# Shaping a minibinder against a rhodanese domain protein

The starting design is an 82-residue helical minibinder that lays its third helix across the target, a rhodanese domain-containing protein from Actinomycetes. Every structure and binding outcome here is computed rather than measured.

Target sequence: MNFFEAKLAHQTDVSDVHTALESGEPGFVLVDSRDQHAWRQGRVPGALHLREVEDSLDPAVPVVTYCWGPGCNGATKAALRLSRKGFQVREMIGGYEYWVREGLPVRTDQGTSRGEPDRLTAPAHQVECGC

Starting design: GYTADEVIERFFEDFGYRRGGEPDAEYLRQKEERLRRVVERYLDDPDALARFEYLLEKAFLRALKNGGSFEEAFESVVERFS

Here is the predicted structure of the unmutated complex.
């Protein structure tokens, strides 16, 4: 498998994950590989906390992992562990950090919210409209 | 932090401009000039450079997934940071 084939087989991005979750039938389970403190501070809506659910995951269902973001290897380590258990796994590049920076909704214990998109990372048409 | 040359080398290494054959030197030189302008513009803003690197990696991955052009992906991100 060459490098580009490996990227397609083992990675996905924030936009595709968001679109899939919005469809109601994403075709995968999204799992947060961060610790409980990070999970409680905010998480992707529809994600499951990997440390709580790993033993109940169905290997027939593909898994997408995420962590804090670039520079964090927790999602990669989780992907390796799950892959060795027979799961089909992809990692969402950018993690929680870029999910937030792209202005997508987040879930907390207090409900769902979304922050202002980061001008440099949000889709251009969403950022160009000043107020 | 990183120098402009170090950031440019990282982008080329991370985004797979290496090939089994000889690369087109003029193509690489043109892309290097575009990258250098972005890096020099944001040299003292490592958060902006990290965002640039992320957006370039995302655009490249999406081009691979959708059958799109790496050049178009590269240009769309560079224009945003120009």
């Amino acid at each position: 498998m060459n490098f580009f084939e490996a990227k397609l087989a083992h990675q996905t991005d924030v936009s595709d994950v968001h679109t899939a979750l919005e469809s109601g039938e994403p075709g995968f389970v999204l799992v947060d590989s961060r610790d409980q403190h990070a999970w409680r501070q905010g998480r992707v809506p529809g994600a499951l906390h990997l440390r709580e659910v790993e033993d109940s995951l169905d290997p027939a269902v593909p898994v997408v992992t995420y962590c804090w973001g670039p520079g964090c290897n927790g999602a990669t380590k989780a992907a390796l562990r799950l892959s060795r258990k027979g799961f089909q796994v992809r990692e969402m590049i950018g993690g929680y950090e870029y999910w937030v920076r792209e202005g997508l909704p987040v879930r907390t214990d207090q409900g769902t919210s979304r922050g202002e998109p980061d001008r440099l990372t949000a889709p251009a048409h969403q950022v160009e409209c000043g107020c | 932090g990183y120098t402009a040359d170090e950031v440019i080398e990282r982008f080329f290494e991370d985004f797979g401009y290496r090939r089994g054959g000889e690369p087109d030197a003029e193509y690489l030189r043109q892309k290097e000039e575009r990258l250098r302008r972005v890096v020099e513009r944001y040299l003292d803003d490592p958060d902006a450079l990290a965002r640039f690197e992320y957006l370039l990696e995302k655009a490249f991955l999406r081009a691979l997934k959708n059958g799109g052009s790496f050049e178009e992906a590269f240009e769309s991100v560079v224009e945003r940071f120009s």

Along binder helix 3, Arg51, Lys58, Arg62 and Lys65 form salt bridges with the target's acidic side chains. Binder Tyr54 rests against target Tyr98, Leu61 against target Ile93 and its neighbours, and Leu64 near target Phe4. From helix 4, binder Arg80 and Phe81 reach the target loop around Leu120.

Each candidate is compared with the parent sequence, the best design up to that point. Substitutions are always in the binder.

## Candidate 1

Binder Leu61 touches target Lys7, Gln11, Thr12 and Ile93, while binder Arg62 pairs with target Asp13 and Asp16. If we make Leu61→Met and Arg62→Met, do we lose predicted affinity?

Result: Yes, predicted affinity falls sharply, and no reliable binding arrangement emerges. Methionine cannot replace arginine's salt bridges, a likely cost, though either substitution could be responsible.

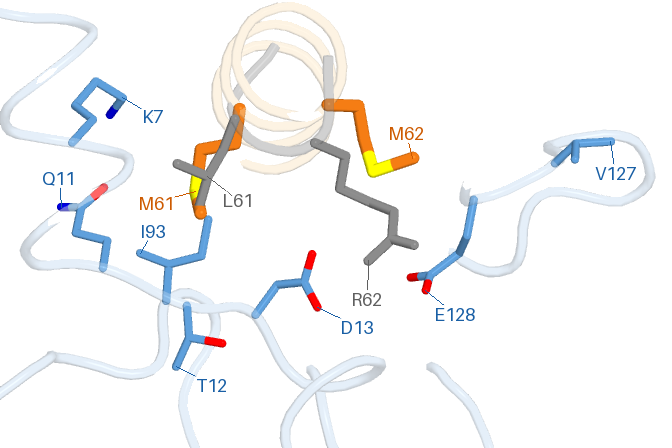
Leu61→Met and Arg62→Met, with old side chains gray, new ones orange, and target residues including Lys7, Asp13 and Ile93 blue. Each close-up shows one of several predicted models, with close polar atoms joined by dashes; some don't hold up in repeat predictions, and the text doesn't count them.

## Candidate 2

Consider Phe15→Leu in helix 1, where the ring grazes target Phe4, and Phe81→Leu, where it rests on target Leu120. Does the pair raise, lower or preserve predicted binding?

Result: It roughly preserves predicted binding, and the parent sequence stays. Binder Leu15 has no lasting contact, while Leu81 still meets target Leu120, suggesting that this contact does not require an aromatic ring.

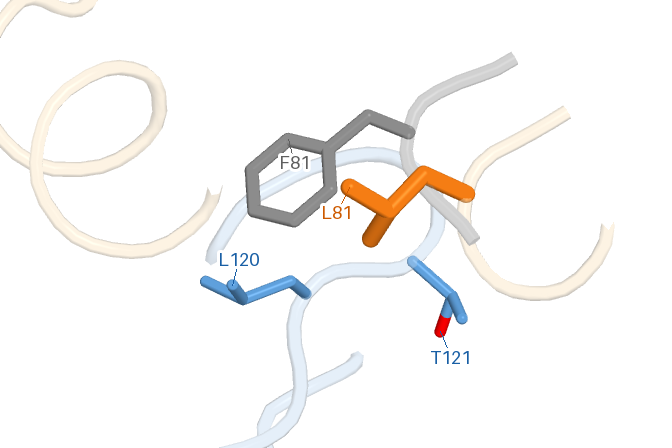
Phe81→Leu beside target Leu120 and Thr121.

## Candidate 3

Binder Phe15 grazes target Phe4, the binder's loop residue Glu22 has no regular partner, and its Glu57 in helix 3 touches target Ile93. Phe15→His, Glu22→Phe and Glu57→Asp: keep or toss?

Result: Keep; predicted binding improves, and this becomes the parent sequence. Binder Phe22 settles against target Phe4, and binder Asp57 forms a salt bridge with target Lys7. Binder His15 only brushes target Phe3 and Phe4, and binder Leu64 loses target Leu8. The new aromatic contact and charge pair plausibly both help, but their effects are not separated here.

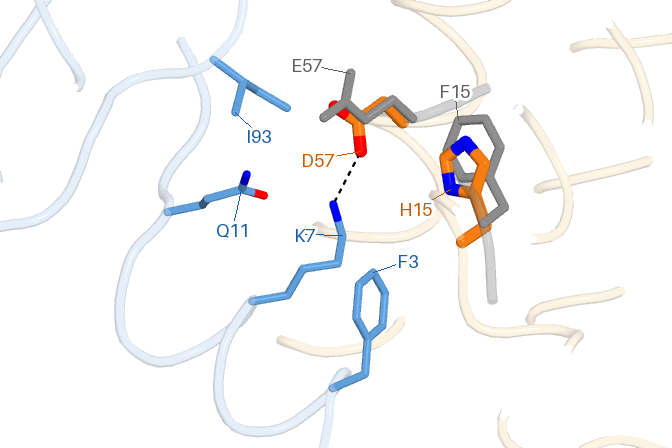
Glu57→Asp and Phe15→His with target Phe3, Lys7, Gln11 and Ile93.

## Candidate 4

Binder Leu64, late in helix 3, lies against target Phe4. Is Leu64→Met an upgrade over the parent sequence for predicted binding?

Result: No, the prediction is a sideways move, and leucine stays. Met64 touches target Phe4 and also Lys7, so either nonpolar side chain seems adequate.

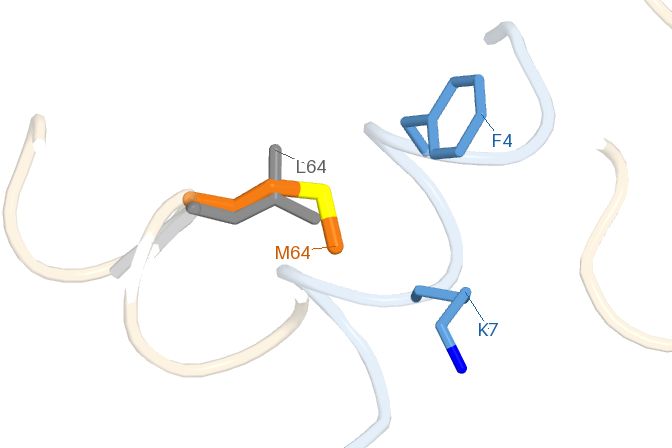
Leu64→Met beside target Phe4 and Lys7.

## Candidate 5

Binder Lys58 touches target Asp13, hydrogen-bonds to Ser15 and pairs with Glu102. Binder Lys65 touches target Leu8 and pairs with Asp13 and Asp16. Could Lys58→Arg and Lys65→Arg give a tighter modelled hold?

Result: No, the modelled hold is far looser, and the binder cannot be placed with confidence. Both charges are retained, so arginine's longer reach and broader tip may fit poorly at one or both sites.

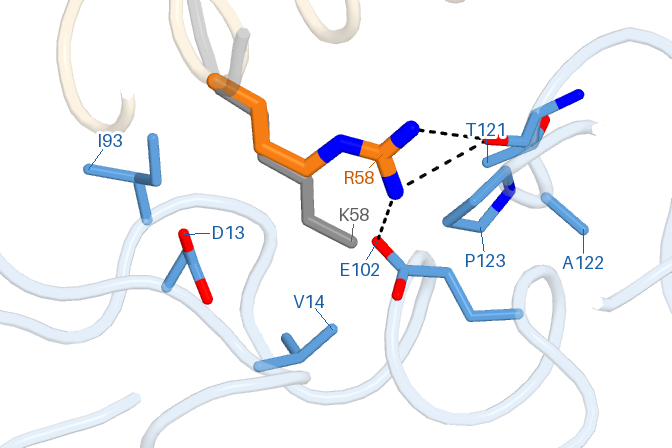
Lys58→Arg among target residues including Asp13, Ile93 and Glu102.

## Candidate 6

Binder Glu13 in helix 1 skims target Phe3. Binder Arg51 touches target Tyr98 and Leu120 and pairs with Asp118. Binder Tyr54 lies on target Gly94 and Tyr98 and hydrogen-bonds to Glu102. For predicted binding, is the Glu13→Leu, Arg51→Asn and Tyr54→Leu variant an upgrade or a downgrade?

Result: A large predicted downgrade, with no dependable model of the complex. Asparagine lacks the charge and leucine lacks the ring and hydroxyl, which may together unfasten this end of helix 3.

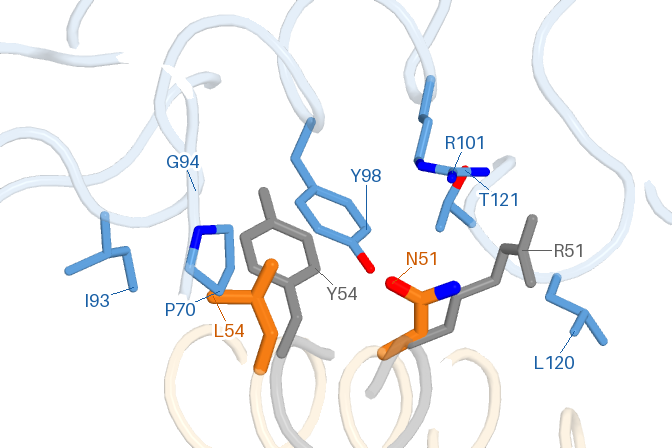
Arg51→Asn and Tyr54→Leu laid onto the parent's pose, near target Gly94, Tyr98, Arg101 and Leu120.

## Candidate 7

Binder Arg51 pairs with target Asp118, despite the nearby positive charge of target Arg101. Binder Arg62 pairs with target Asp13 and Asp16. If we make Arg51→His and Arg62→Gln, do we lose predicted affinity?

Result: Yes, predicted affinity drops steeply, and the binder's position becomes uncertain. Glutamine is neutral and histidine mostly so, which probably leaves both acidic sites short of a partner.

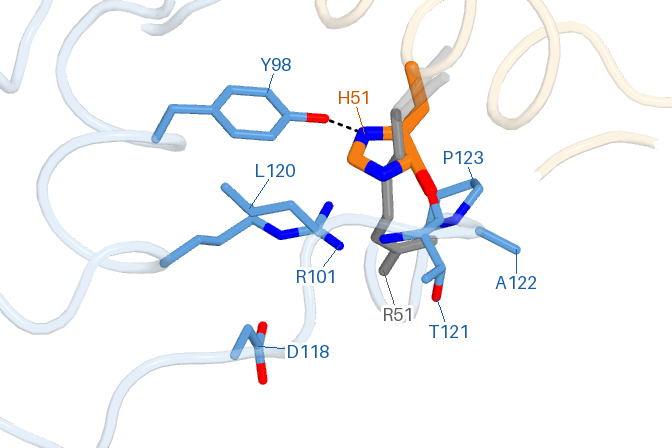
Arg51→His near target Tyr98, Arg101, Asp118 and Leu120.

## Candidate 8

Consider Leu64→His and Phe81→His, which replace side chains resting on target Phe4 and Leu120, respectively. Do they raise, lower or preserve predicted binding?

Result: They greatly lower predicted binding, leaving no trustworthy placement. Met64 and Leu81 are tolerated in earlier candidates, so histidine's polarity is a likely problem at one or both of these greasy contacts.

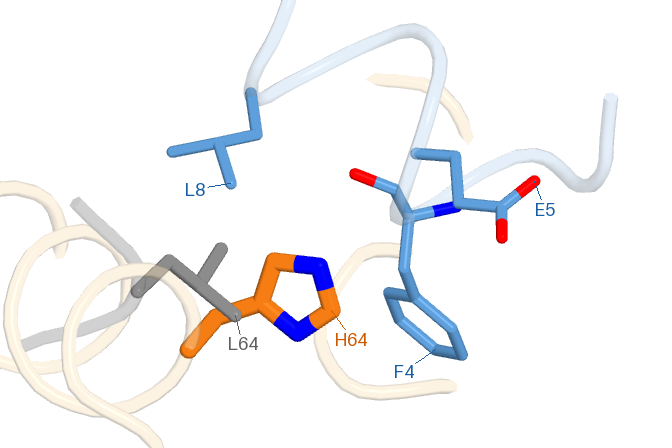
Leu64→His with target Phe4, Glu5 and Leu8.

## Candidate 9

Binder Glu53 in helix 3 and Glu71 in helix 4 make no consistent contact with the target. Glu53→Asp and Glu71→Asp: keep or toss?

Result: Keep; computed binding improves, and both enter the parent sequence. The shorter side chains retain their charge and still have no regular target partner, so the contacts do not explain the gain.

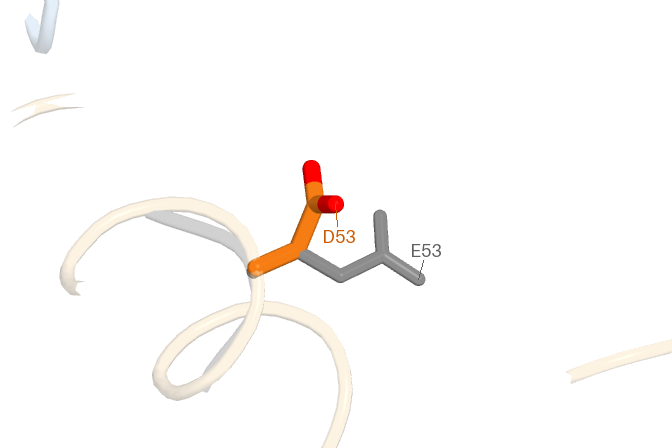
Glu53→Asp, with no target residue close enough to draw.

## Candidate 10

Binder Arg19, in a loop, leans on target Phe3. Binder Lys58 engages target Asp13, Ser15 and Glu102, and binder Leu61 sits among target Lys7, Gln11, Thr12 and Ile93. Are Arg19→Lys, Lys58→His and Leu61→Glu together a predicted upgrade?

Result: No, they are a severe predicted downgrade, without a convincing bound structure. Histidine probably gives up a salt bridge, while glutamate would put negative charge in a packed site near target Asp13. The share of each substitution is unknown.

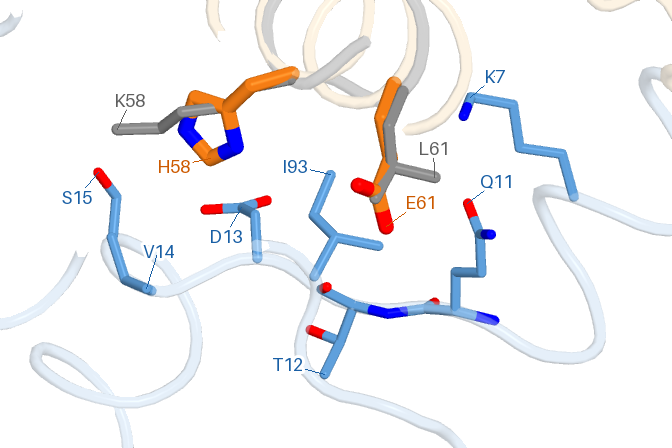
Leu61→Glu and Lys58→His laid onto the parent's pose, near target Lys7, Asp13, Ser15 and Ile93.

## Candidate 11

Binder Phe12, in helix 1, has no sustained contact with the target. Could Phe12→Met give a tighter modelled hold?

Result: Yes, the modelled hold is tighter, and Met12 is carried forward, although it too stays off the interface. Elsewhere, binder Tyr54 gains packing against target Glu102, binder Asp57 gains a backbone hydrogen bond with target Lys7, and binder Lys65 loses target Leu8. A change in the binder's internal packing may adjust how helix 3 sits.

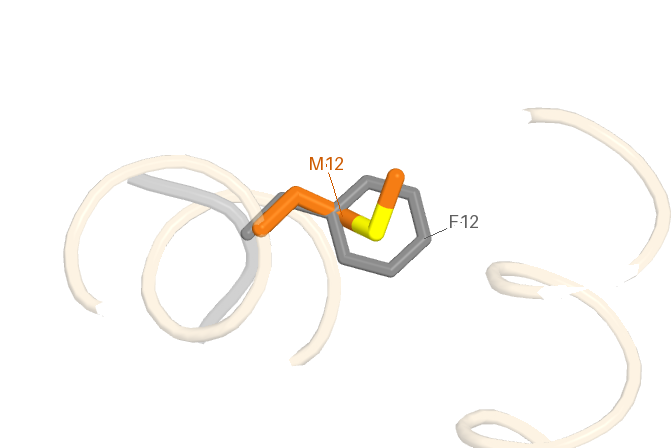
Phe12→Met, with no target residue within drawing range.

## Candidate 12

Binder Phe22 rests on the ring of target Phe4. For predicted binding, is the Phe22→Gln variant an upgrade or a downgrade?

Result: A predicted downgrade. Gln22 only brushes target Phe4. As the sole substitution, it suggests that a broad nonpolar ring covers this spot better than a polar amide does.

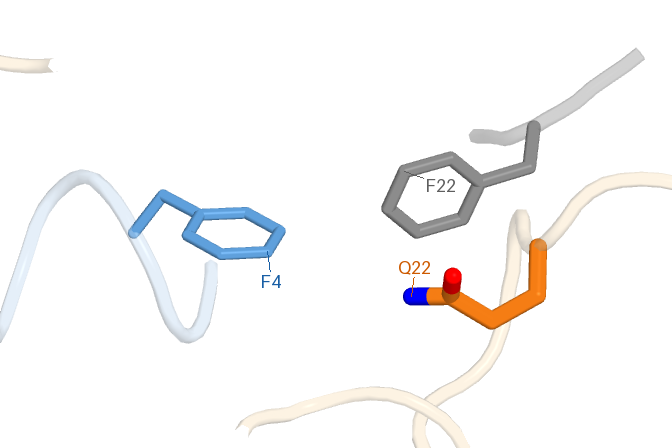
Phe22→Gln beside target Phe4.

## Candidate 13

Neither binder Gly20, in the loop, nor Tyr27, in helix 2, regularly touches the target. If we make Gly20→Asp and Tyr27→Lys, do we lose predicted affinity?

Result: Yes, predicted affinity falls a long way. The new residues also lack target partners, but binder Arg19 and Phe22 let go of target Phe3 and Phe4, and binder Asp57 loses its backbone hydrogen bond with target Lys7. Glycine's flexibility or tyrosine's bulk may help the loop adopt the shape that reaches those rings.

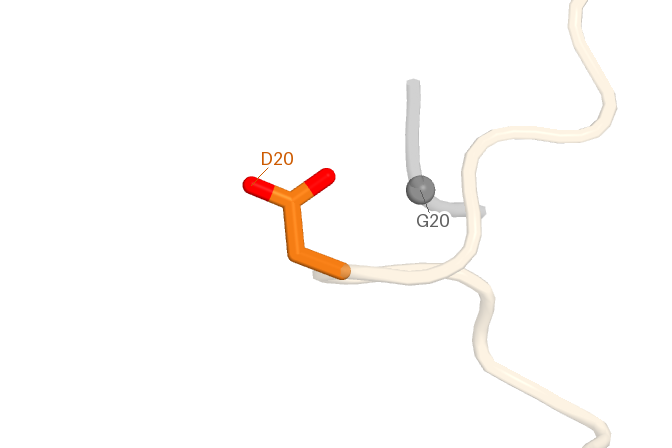
Gly20→Asp, with the old binder laid onto the new pose and no target residue near enough to draw.

## Candidate 14

Binder Leu55 in helix 3 has no stable target contact in the parent sequence, while Phe70 in helix 4 touches target Phe4. Consider Leu55→Val with Phe70→Leu. Does this raise, lower or preserve predicted binding?

Result: It raises predicted binding, and both join the parent sequence. Val55 meets target Thr121, and Leu70 retains target Phe4. Binder Phe60 gains target Phe4 and binder Lys65 regains target Leu8, though binder Arg51 leaves target Tyr98. One or both smaller side chains may let the surfaces fit more closely.

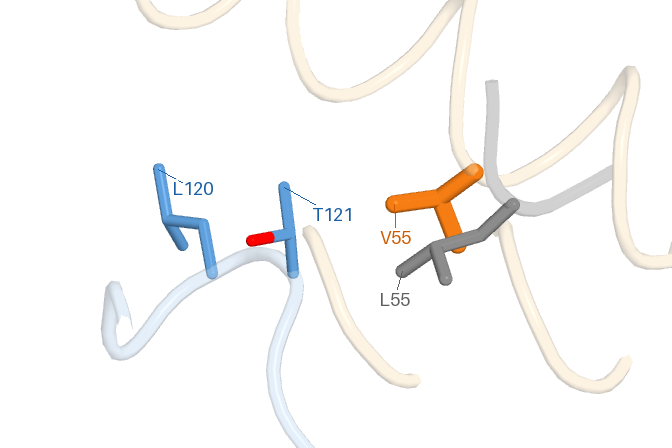
Leu55→Val beside target Leu120 and Thr121.

## Candidate 15

Binder Arg51 pairs with target Asp118, Lys58 with target Glu102, and Lys65 with target Asp13 and Asp16. Arg51→Lys, Lys58→Leu and Lys65→Ile: keep or toss?

Result: Toss; predicted binding is much worse. Lys51 loses its salt bridge yet stays near the like charge of target Arg101. Leu58 touches target Asp13 and Ile93, and Ile65 touches target Leu8. Nonpolar contact apparently cannot make up for the lost charge pairs.

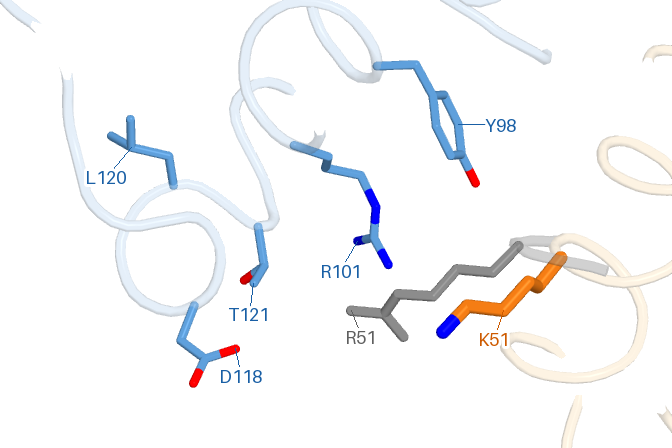
Arg51→Lys near target Tyr98, Arg101, Asp118 and Leu120.

## Candidate 16

Binder Asp57 holds target Lys7 through a salt bridge and a backbone hydrogen bond, and touches target Ile93. Is Asp57→Leu a predicted upgrade over the parent sequence?

Result: No, it is a large predicted downgrade. Leu57 retains target Ile93 but loses both links to target Lys7. Binder Leu61 also loses target Thr12 and Asp13, and binder Leu64 loses target Lys7. The aspartate therefore seems to help seat this whole stretch of helix.

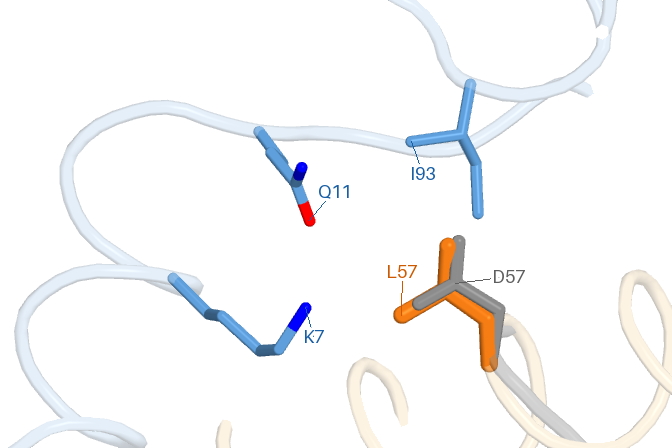
Asp57→Leu with target Lys7, Gln11 and Ile93.

## Candidate 17

In helix 3, binder Ala50 skims target Tyr98 and binder Phe60 rests on target Phe4. Binder Arg80 hydrogen-bonds to the backbone of target Arg119, Leu120 and Ala122. Could Ala50→Val, Phe60→Ala and Arg80→Leu tighten the modelled hold?

Result: No, the modelled hold is much looser. Val50 makes only glancing contacts, Ala60 merely grazes target Lys7, and Leu80 has no lasting partner. Losing the ring, the hydrogen bonds or both probably accounts for the drop.

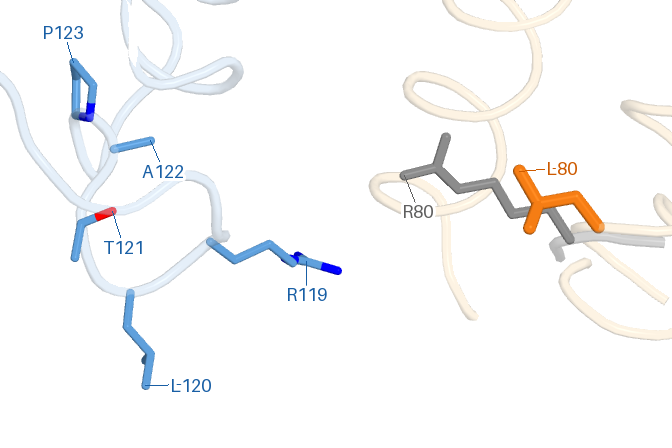
Arg80→Leu beside the target loop from Arg119 to Pro123.

## Candidate 18

Binder Phe22 covers target Phe4, and binder Leu61 nestles among target Lys7, Gln11, Thr12, Asp13 and Ile93. For predicted binding, is Phe22→Val with Leu61→Met an upgrade or a downgrade?

Result: A large predicted downgrade. Val22 falls out of contact, and Met61 loses target Lys7 and Asp13. Binder Asp57, Phe60 and Leu64 also shed contacts, and a new salt bridge from binder Asp47 to target Arg101 does not compensate. Valine may be too short and methionine poorly shaped, though neither is tested alone.

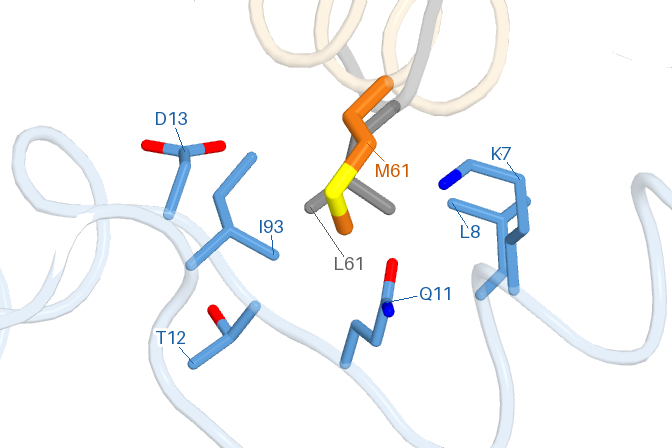
Leu61→Met among target residues including Lys7, Gln11, Asp13 and Ile93.

## What this target wants from a binder

The best design is candidate 14, predicted to bind far better than the start. It carries Phe12→Met, Phe15→His, Glu22→Phe, Glu53→Asp, Leu55→Val, Glu57→Asp, Phe70→Leu and Glu71→Asp.

Final design: GYTADEVIERFMEDHGYRRGGFPDAEYLRQKEERLRRVVERYLDDPDALARFDYVLDKAFLRALKNGGSLDEAFESVVERFS

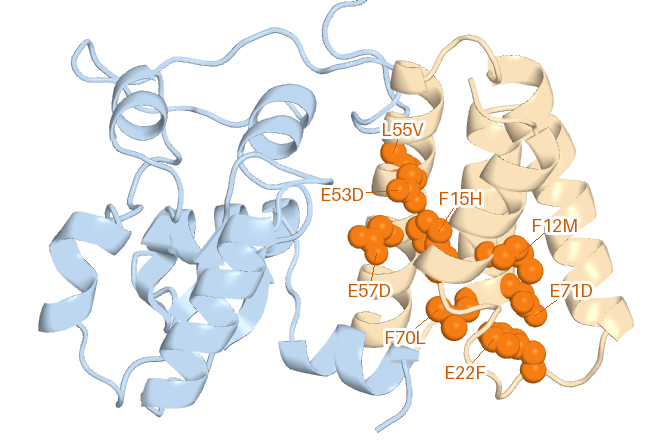
The final complex, with the target pale blue, the binder pale orange, and side chains that differ from the start as orange spheres.

The predictions favor a helix 3 with well-placed charges: Arg51 facing target Asp118, Lys58 facing target Glu102, Arg62 and Lys65 facing target Asp13 and Asp16, and Asp57 facing target Lys7. Between them, binder Tyr54 offers a ring to target Tyr98 and a hydrogen bond to target Glu102, while binder Leu61 fills the site by target Ile93. Of these, only Asp57 is tested alone.

They also favor nonpolar cover for target Phe4, supplied by an aromatic ring at binder position 22 along with Phe60, Leu64 and Leu70. The target loop around Leu120 suits a hydrogen-bond donor at binder position 80 and nonpolar side chains at 55 and 81.

The modelled outcomes argue against neutralizing the salt bridges, assuming lysine and arginine are interchangeable, or putting polar groups on the nonpolar contacts. Binder positions outside the interface deserve care too: Met12 and the Asp53 and Asp71 pair improve predicted binding, whereas replacing Gly20 and Tyr27 together sharply reduces it.